Tuning a minibinder against a leech HMG box

The surface this binder covers runs across the helices of an HMG box domain-containing protein from the leech Helobdella robusta and onto the neighbouring loops. It offers aromatic and aliphatic side chains to pack against, interspersed with positively charged arginines and lysines. The structures and binding effects described here are a model's presumably sensible guesses, and none has been measured.

Target sequence: MTSNAFKTPKIKRPMNAFMLYRKDESVQYCKTFANILEMNAELGKKWKNEPQDVKDRYFKLAELEKQQHKQQNPDYKFRPNRK

Starting 66-residue minibinder: SAARERMIKIIRDAAEFALGYLRDARKNGEEPDPSFAREIRAMVRKYGNFSDSLRPIFAEIVRLLQ

Structure prediction before any mutation:
Amino acid sequence: MTSNAFKTPKIKRPMNAFMLYRKDESVQYCKTFANILEMNAELGKKWKNEPQDVKDRYFKLAELEKQQHKQQNPDYKFRPNRK
Amino acid sequence: SAARERMIKIIRDAAEFALGYLRDARKNGEEPDPSFAREIRAMVRKYGNFSDSLRPIFAEIVRLLQ
């Protein structure tokens, strides 16, 4: 149980290409890495070497996820840090 | 030493992924995911002074987190 059952679920931000990639790749890594640093290091190495068509697929998936999020949450406002 | 150089490479590779993420968010006018931003800040605190060769990438990461 990751949330309080008496609260309305918080609307989560749509994932960008890097977060979608991390999600997919981390499934493969569940028993491989002892810590987050090593996992993120492997992600950095792999992303750097991915063919451009793979990178472009993740950017397209991120755009689709953003469009879905906008349709499902038309009143959602992203709240940036104040200057 | 060889062990130190391996650690520098691990840290740099992780920092490069974080930097790519932050640059993409900034390019699209978006704030970083709070959970991942917390991870990135923890990495800066723990490893920001590990080696002088890492200072440029961590300086850019810190700038993008502001």

From the binder's first helix, F17 sits among target F18, Y21, R22, L43, G44 and W47, while binder E16 pairs with target K48. A loop and a second helix complete the interface. Each round makes substitutions in the parent sequence, meaning the best design so far.

Round 1. Q: What does E39Q do in the second helix? A: Predicted binding is greatly reduced. Binder E39 forms a salt bridge with target R22 and rests against target I36, whereas the variant cannot be placed reliably. Glutamine has nearly the same shape but no charge, which suggests that the charge matters.

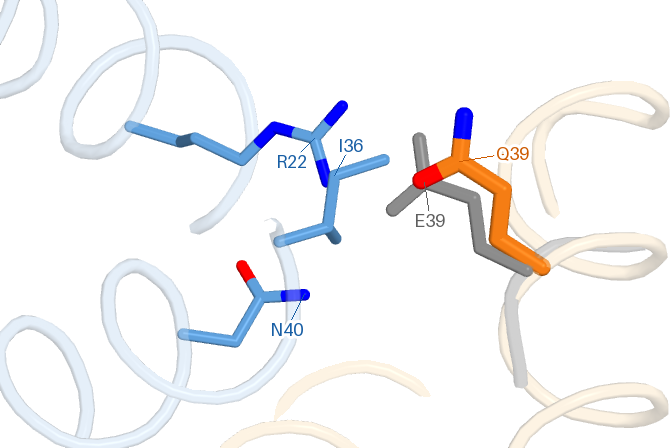
E39Q overlaid on the parent's pose, with the old side chain gray, the new one orange and target R22, I36 and N40 blue. These views use one predicted model apiece and draw its polar contacts as dashes; the text goes by what most predictions agree on, which may be fewer bonds.

Round 2. Q: How does D33T fare in the loop? A: It is predicted to bind far worse, with no dependable docking. Binder D33 only grazes target R13, so contacts explain little. Aspartate may help shape the loop or complement the target's positive charge.

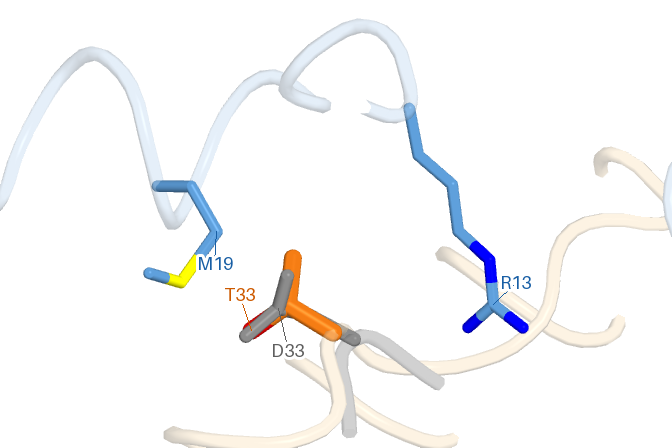
D33T overlaid on the parent's pose, near target R13 and M19.

Round 3. Q: What about E31S+Y47R, in the loop and second helix? A: This is a much poorer predicted binder, of uncertain placement. In the parent, E31 lies against target F78 and P80, and Y47 against target L37. Both substitutions make the binder more positive, perhaps unhelpfully on this basic surface, but their effects cannot be separated.

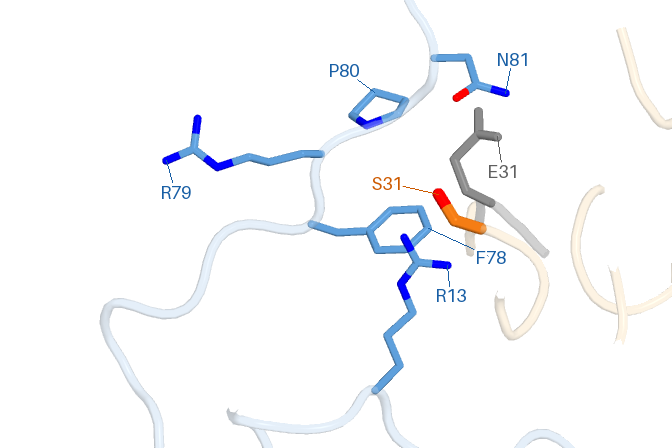
E31S overlaid on the parent's pose, near target R13, F78 and P80.

Round 4. Q: What follows from shortening two acidic residues with D24S+E30D? A: Predicted binding is sharply reduced. Binder D24 hydrogen-bonds to target N16 and touches target F18, while binder E30 forms a salt bridge with target K66. The variant finds no convincing position. Shorter side chains may miss their partners, though neither substitution is tested alone.

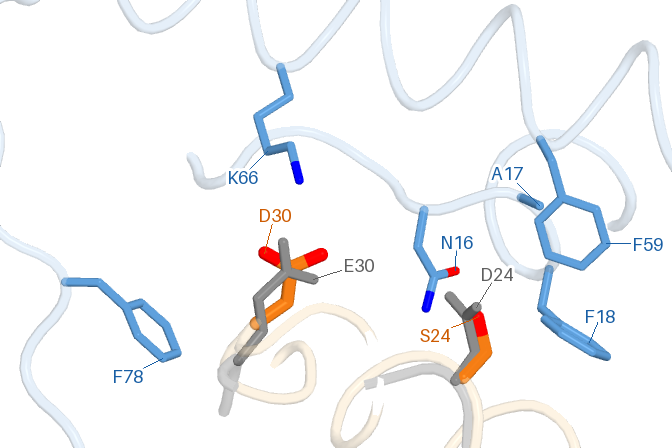
D24S+E30D overlaid on the parent's pose, near target N16, F18 and K66.

Round 5. Q: How does D13P+E31D turn out? A: The pair is predicted to bind much worse, and its arrangement is unresolved. Binder D13 normally meets target A41 from within the first helix, where proline would remove a backbone hydrogen bond. That is a plausible cause, although shortening binder E31 beside target F78 could contribute.

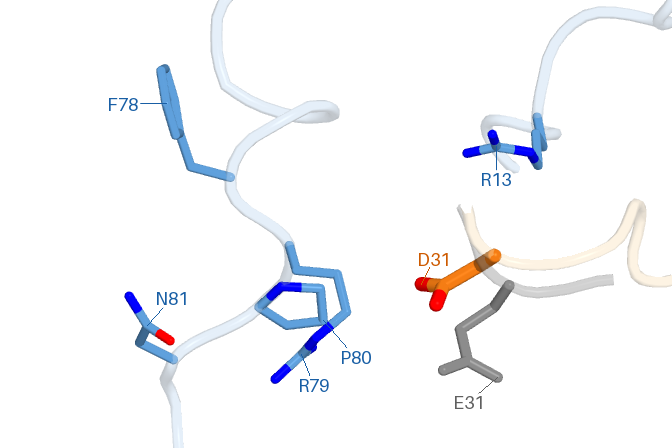
E31D with target R13, F78 and P80.

Round 6. Q: And Y21M+E30F? A: Predicted binding is heavily reduced, leaving no trustworthy complex. The ring of binder Y21 lies against target N16, F18 and M19, and flexible methionine may be a poor replacement for that flat surface. Phenylalanine also removes the charge that pairs with target K66, so either substitution could be responsible.

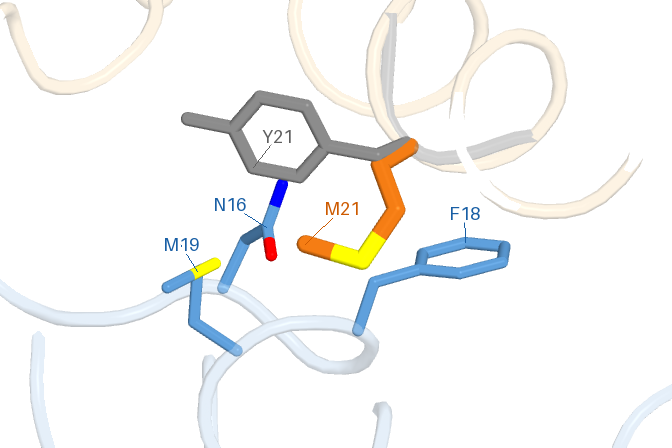
Y21M overlaid on the parent's pose, near target N16, F18 and M19.

Round 7. Q: What happens with A25R+F36V, one in each helix? A: The result is a far poorer predicted binder with no settled position. Binder A25 only brushes target N16, while binder F36 presses against target M19 and R22. Valine probably cannot fill the ring's space, and the bulky arginine may add trouble of its own.

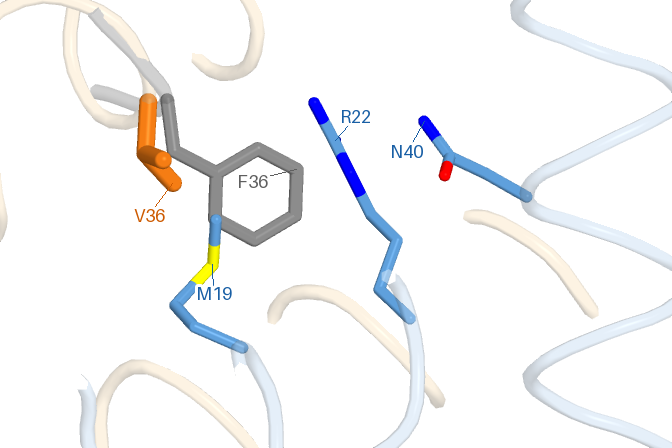
F36V overlaid on the parent's pose, near target M19, R22 and N40.

Round 8. Q: Where does A25V+E39A lead? A: Predicted binding is greatly reduced, and the new contacts cannot be read reliably. Alanine cannot make the salt bridge to target R22 and offers less surface to target I36. This agrees with round 1, although the valine near target N16 is a second variable.

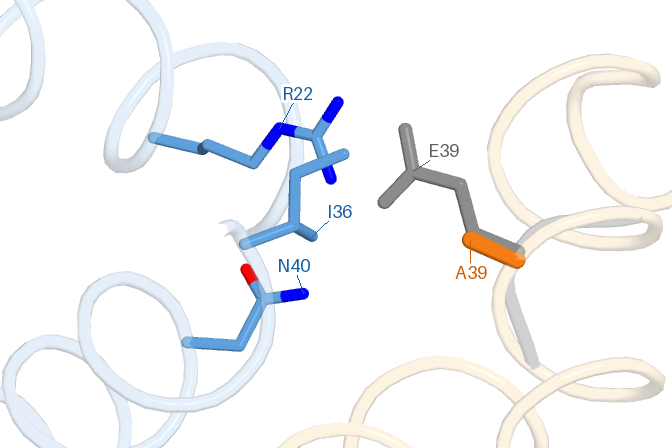
E39A overlaid on the parent's pose, near target R22, I36 and N40.

Round 9. Q: How does the first helix take A14G+D24N? A: The variant is predicted to bind far worse and lacks a clear docking position. Binder A14 nestles against target N40 and A41. Glycine removes its methyl group and may loosen the helix, while asparagine drops a charge and could alter the hydrogen bond to target N16.

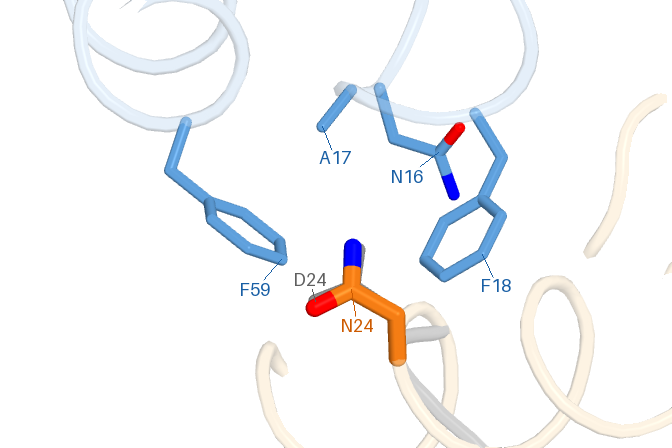
D24N overlaid on the parent's pose, near target N16, A17, F18 and F59.

Round 10. Q: What do the aromatic swaps F17W+Y47F do? A: Predicted binding is strongly reduced, with no credible placement. Binder F17 is already surrounded by target residues including F18, Y21 and W47, so tryptophan may be too large. Binder Y47, beside target L37, loses its hydroxyl at the same time, leaving the cause open.

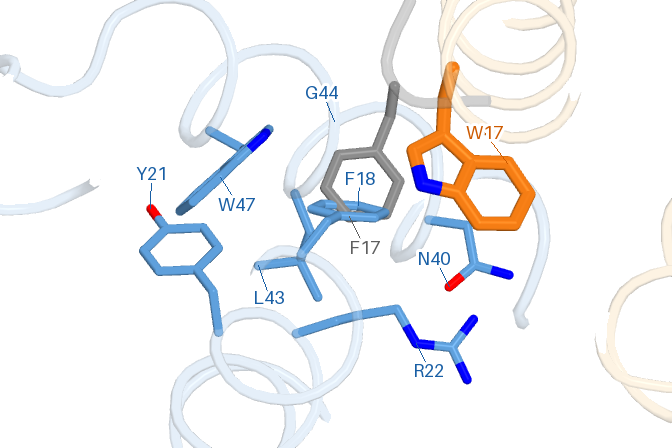
F17W among target F18, Y21, R22, L43, G44 and W47.

Round 11. Q: What is the effect of D13Y in the first helix? A: Predicted binding is improved. The aspartate touches target A41, and tyrosine keeps that contact while also reaching target K45. Its ring probably gains packing against the lysine's long hydrocarbon stem. D13Y joins the parent sequence.

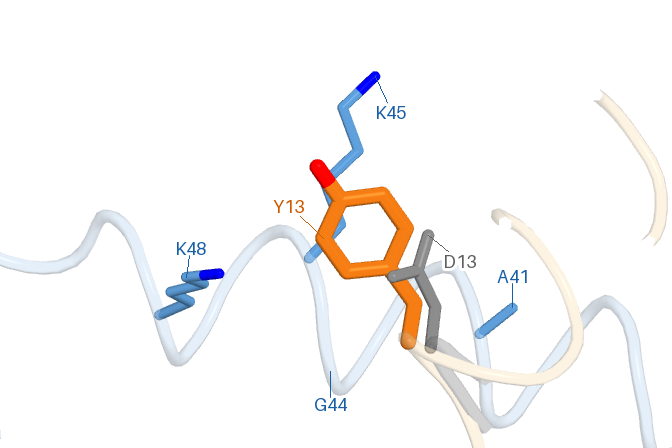
D13Y with target A41, G44, K45 and K48.

Round 12. Q: How does Y47I fare in the second helix? A: It is predicted to bind much worse. Isoleucine retains the contact with target L37, and both it and binder K46 now meet target F33, but binder M43 loses target L37. The helix seems to settle differently, and the new contacts apparently do not compensate.

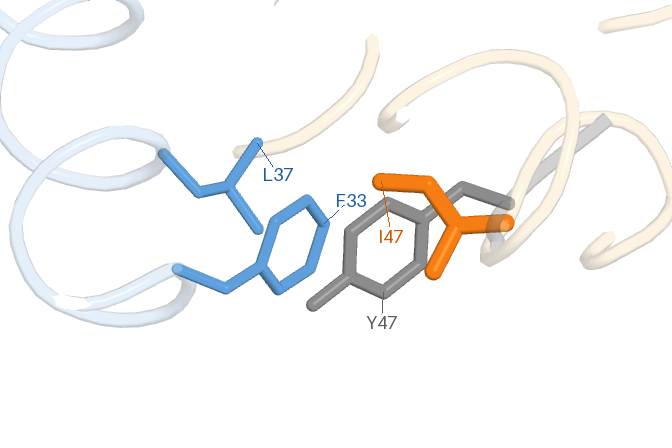
Y47I near target F33 and L37, with the parent overlaid on the new pose.

Round 13. Q: What does A14G do alone? A: It gives a far poorer predicted binder. Where alanine fits against target N40 and A41, glycine hardly reaches them, and binder M43 again loses target L37. Lost packing or a floppier helix could explain this, and this substitution may have been enough to cause the drop in round 9.

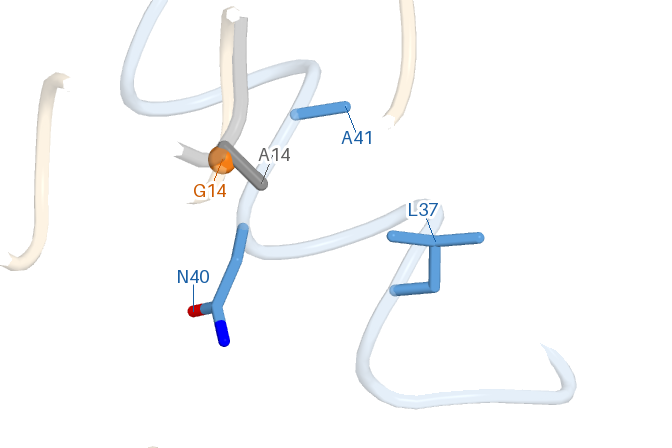
A14G with target L37, N40 and A41.

Round 14. Q: What comes of A25V+E30D, in the first helix and loop? A: This pair is predicted to bind better, and both substitutions enter the parent sequence. Valine, like alanine, only skims target N16, and D30 gives up the salt bridge to target K66 without finding a steady partner. However, binder D24 now packs against target N16, and binder D33 against target M19. A small adjustment around the loop may be the benefit, though neither substitution can be credited alone. The losses in rounds 4 and 8 now point more toward D24S and E39A.

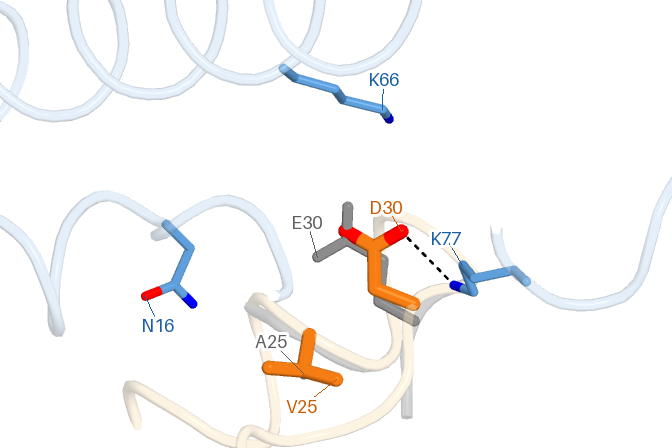
A25V+E30D with target N16, K66 and K77.

Round 15. Q: And A14P? A: Predicted binding is greatly reduced, and the binder has no well-defined position. Proline probably distorts the first helix just where alanine meets target N40 and A41. Together with the glycine result, this suggests a need for a small residue that favors a helix.

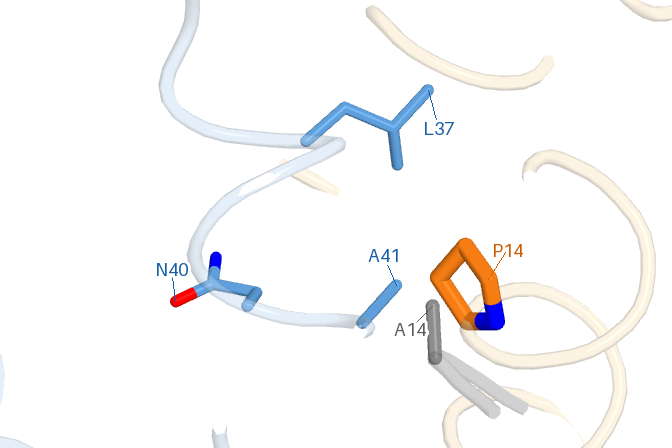
A14P with target L37, N40 and A41.

Round 16. Q: What if two tyrosines change, with Y21F+Y47Q? A: The variant is predicted to bind far worse and cannot be docked with confidence. Phenylalanine keeps the ring that faces target N16, F18 and M19 but lacks the hydroxyl, while glutamine removes the ring beside target L37. Round 12 makes Y47Q a suspect without clearing Y21F.

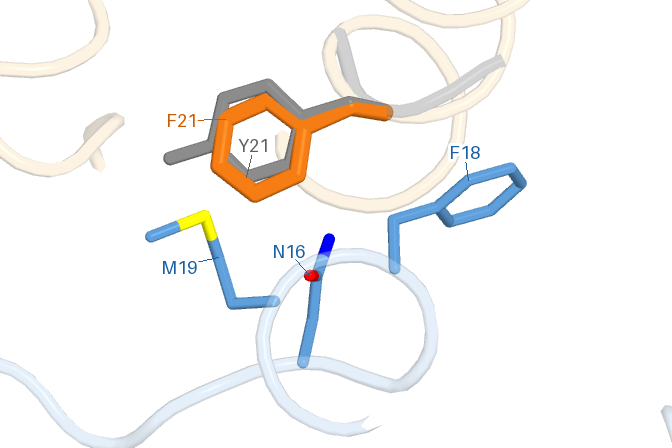
Y21F overlaid on the parent's pose, near target N16, F18 and M19.

Round 17. Q: How does E39L compare with the parent? A: Predicted binding is reduced. Here the glutamate pairs with target R22, leans on target I36 and hydrogen-bonds to target N40. Leucine makes only glancing contact with R22 and I36. Every replacement tried at this position removes the negative charge, the likely common cost.

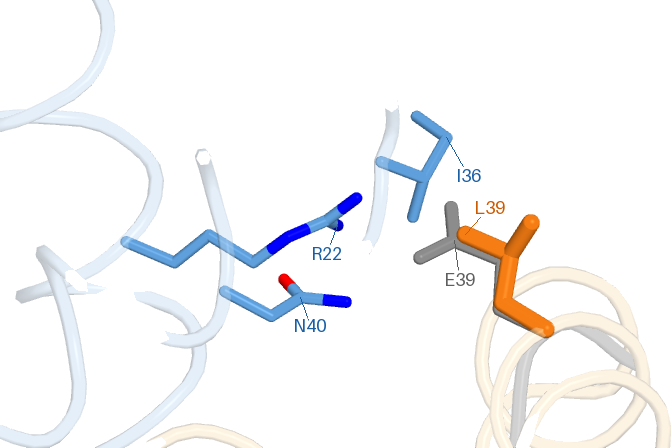
E39L with target R22, I36 and N40.

Round 18. Q: What does E31I do in the loop? A: Predicted binding is essentially unchanged, and the parent keeps E31. Glutamate lies against target R13 and F78, while isoleucine retains only R13. Neither this charge nor the F78 contact appears essential in this parent.

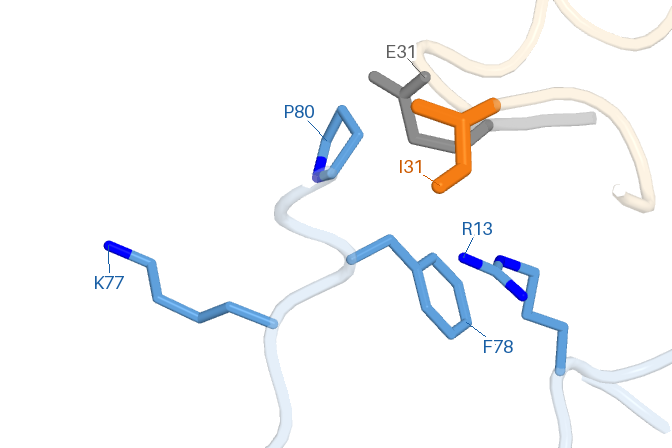
E31I with target R13, K77, F78 and P80.

The best design overall is D13Y+A25V+E30D, which is predicted to bind far better than the start and has a confidently modelled interface.

Final sequence: SAARERMIKIIRYAAEFALGYLRDVRKNGDEPDPSFAREIRAMVRKYGNFSDSLRPIFAEIVRLLQ

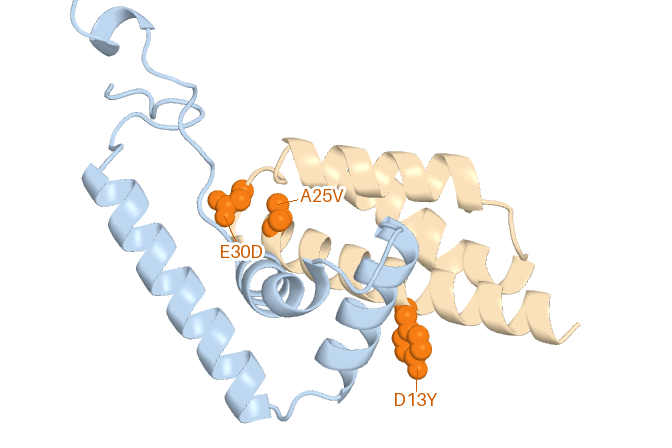
The final complex, with the target pale blue, the binder pale orange and the side chains that differ from the start as orange spheres.

For this target, the predictions favor aromatic packing supported by well-placed acids. On the binder's first helix, that means F17 in the pocket around target F18, Y21 and W47, a tyrosine at position 21 over target F18 and M19, another at 13 reaching target K45, and a small alanine at 14 against target N40 and A41. On the second helix, F36 covers target M19 and R22, while M43 and Y47 join the first helix's I10 around target L37. The evidence for binder F17, Y21 and F36 is less direct, since they change only in paired substitutions.

Among the binder's acids, the predictions most clearly favor E39 opposite target R22 and D33 in the loop, with weaker evidence for D24 beside target N16. Binder E16 keeps its salt bridge to target K48 but is untested. V25 and D30 are favored together, even without the salt bridge to target K66, and position 31 tolerates isoleucine. The predictions argue against glycine or proline in the contact face of the first helix, against trading away the interface rings, and against neutralizing binder E39.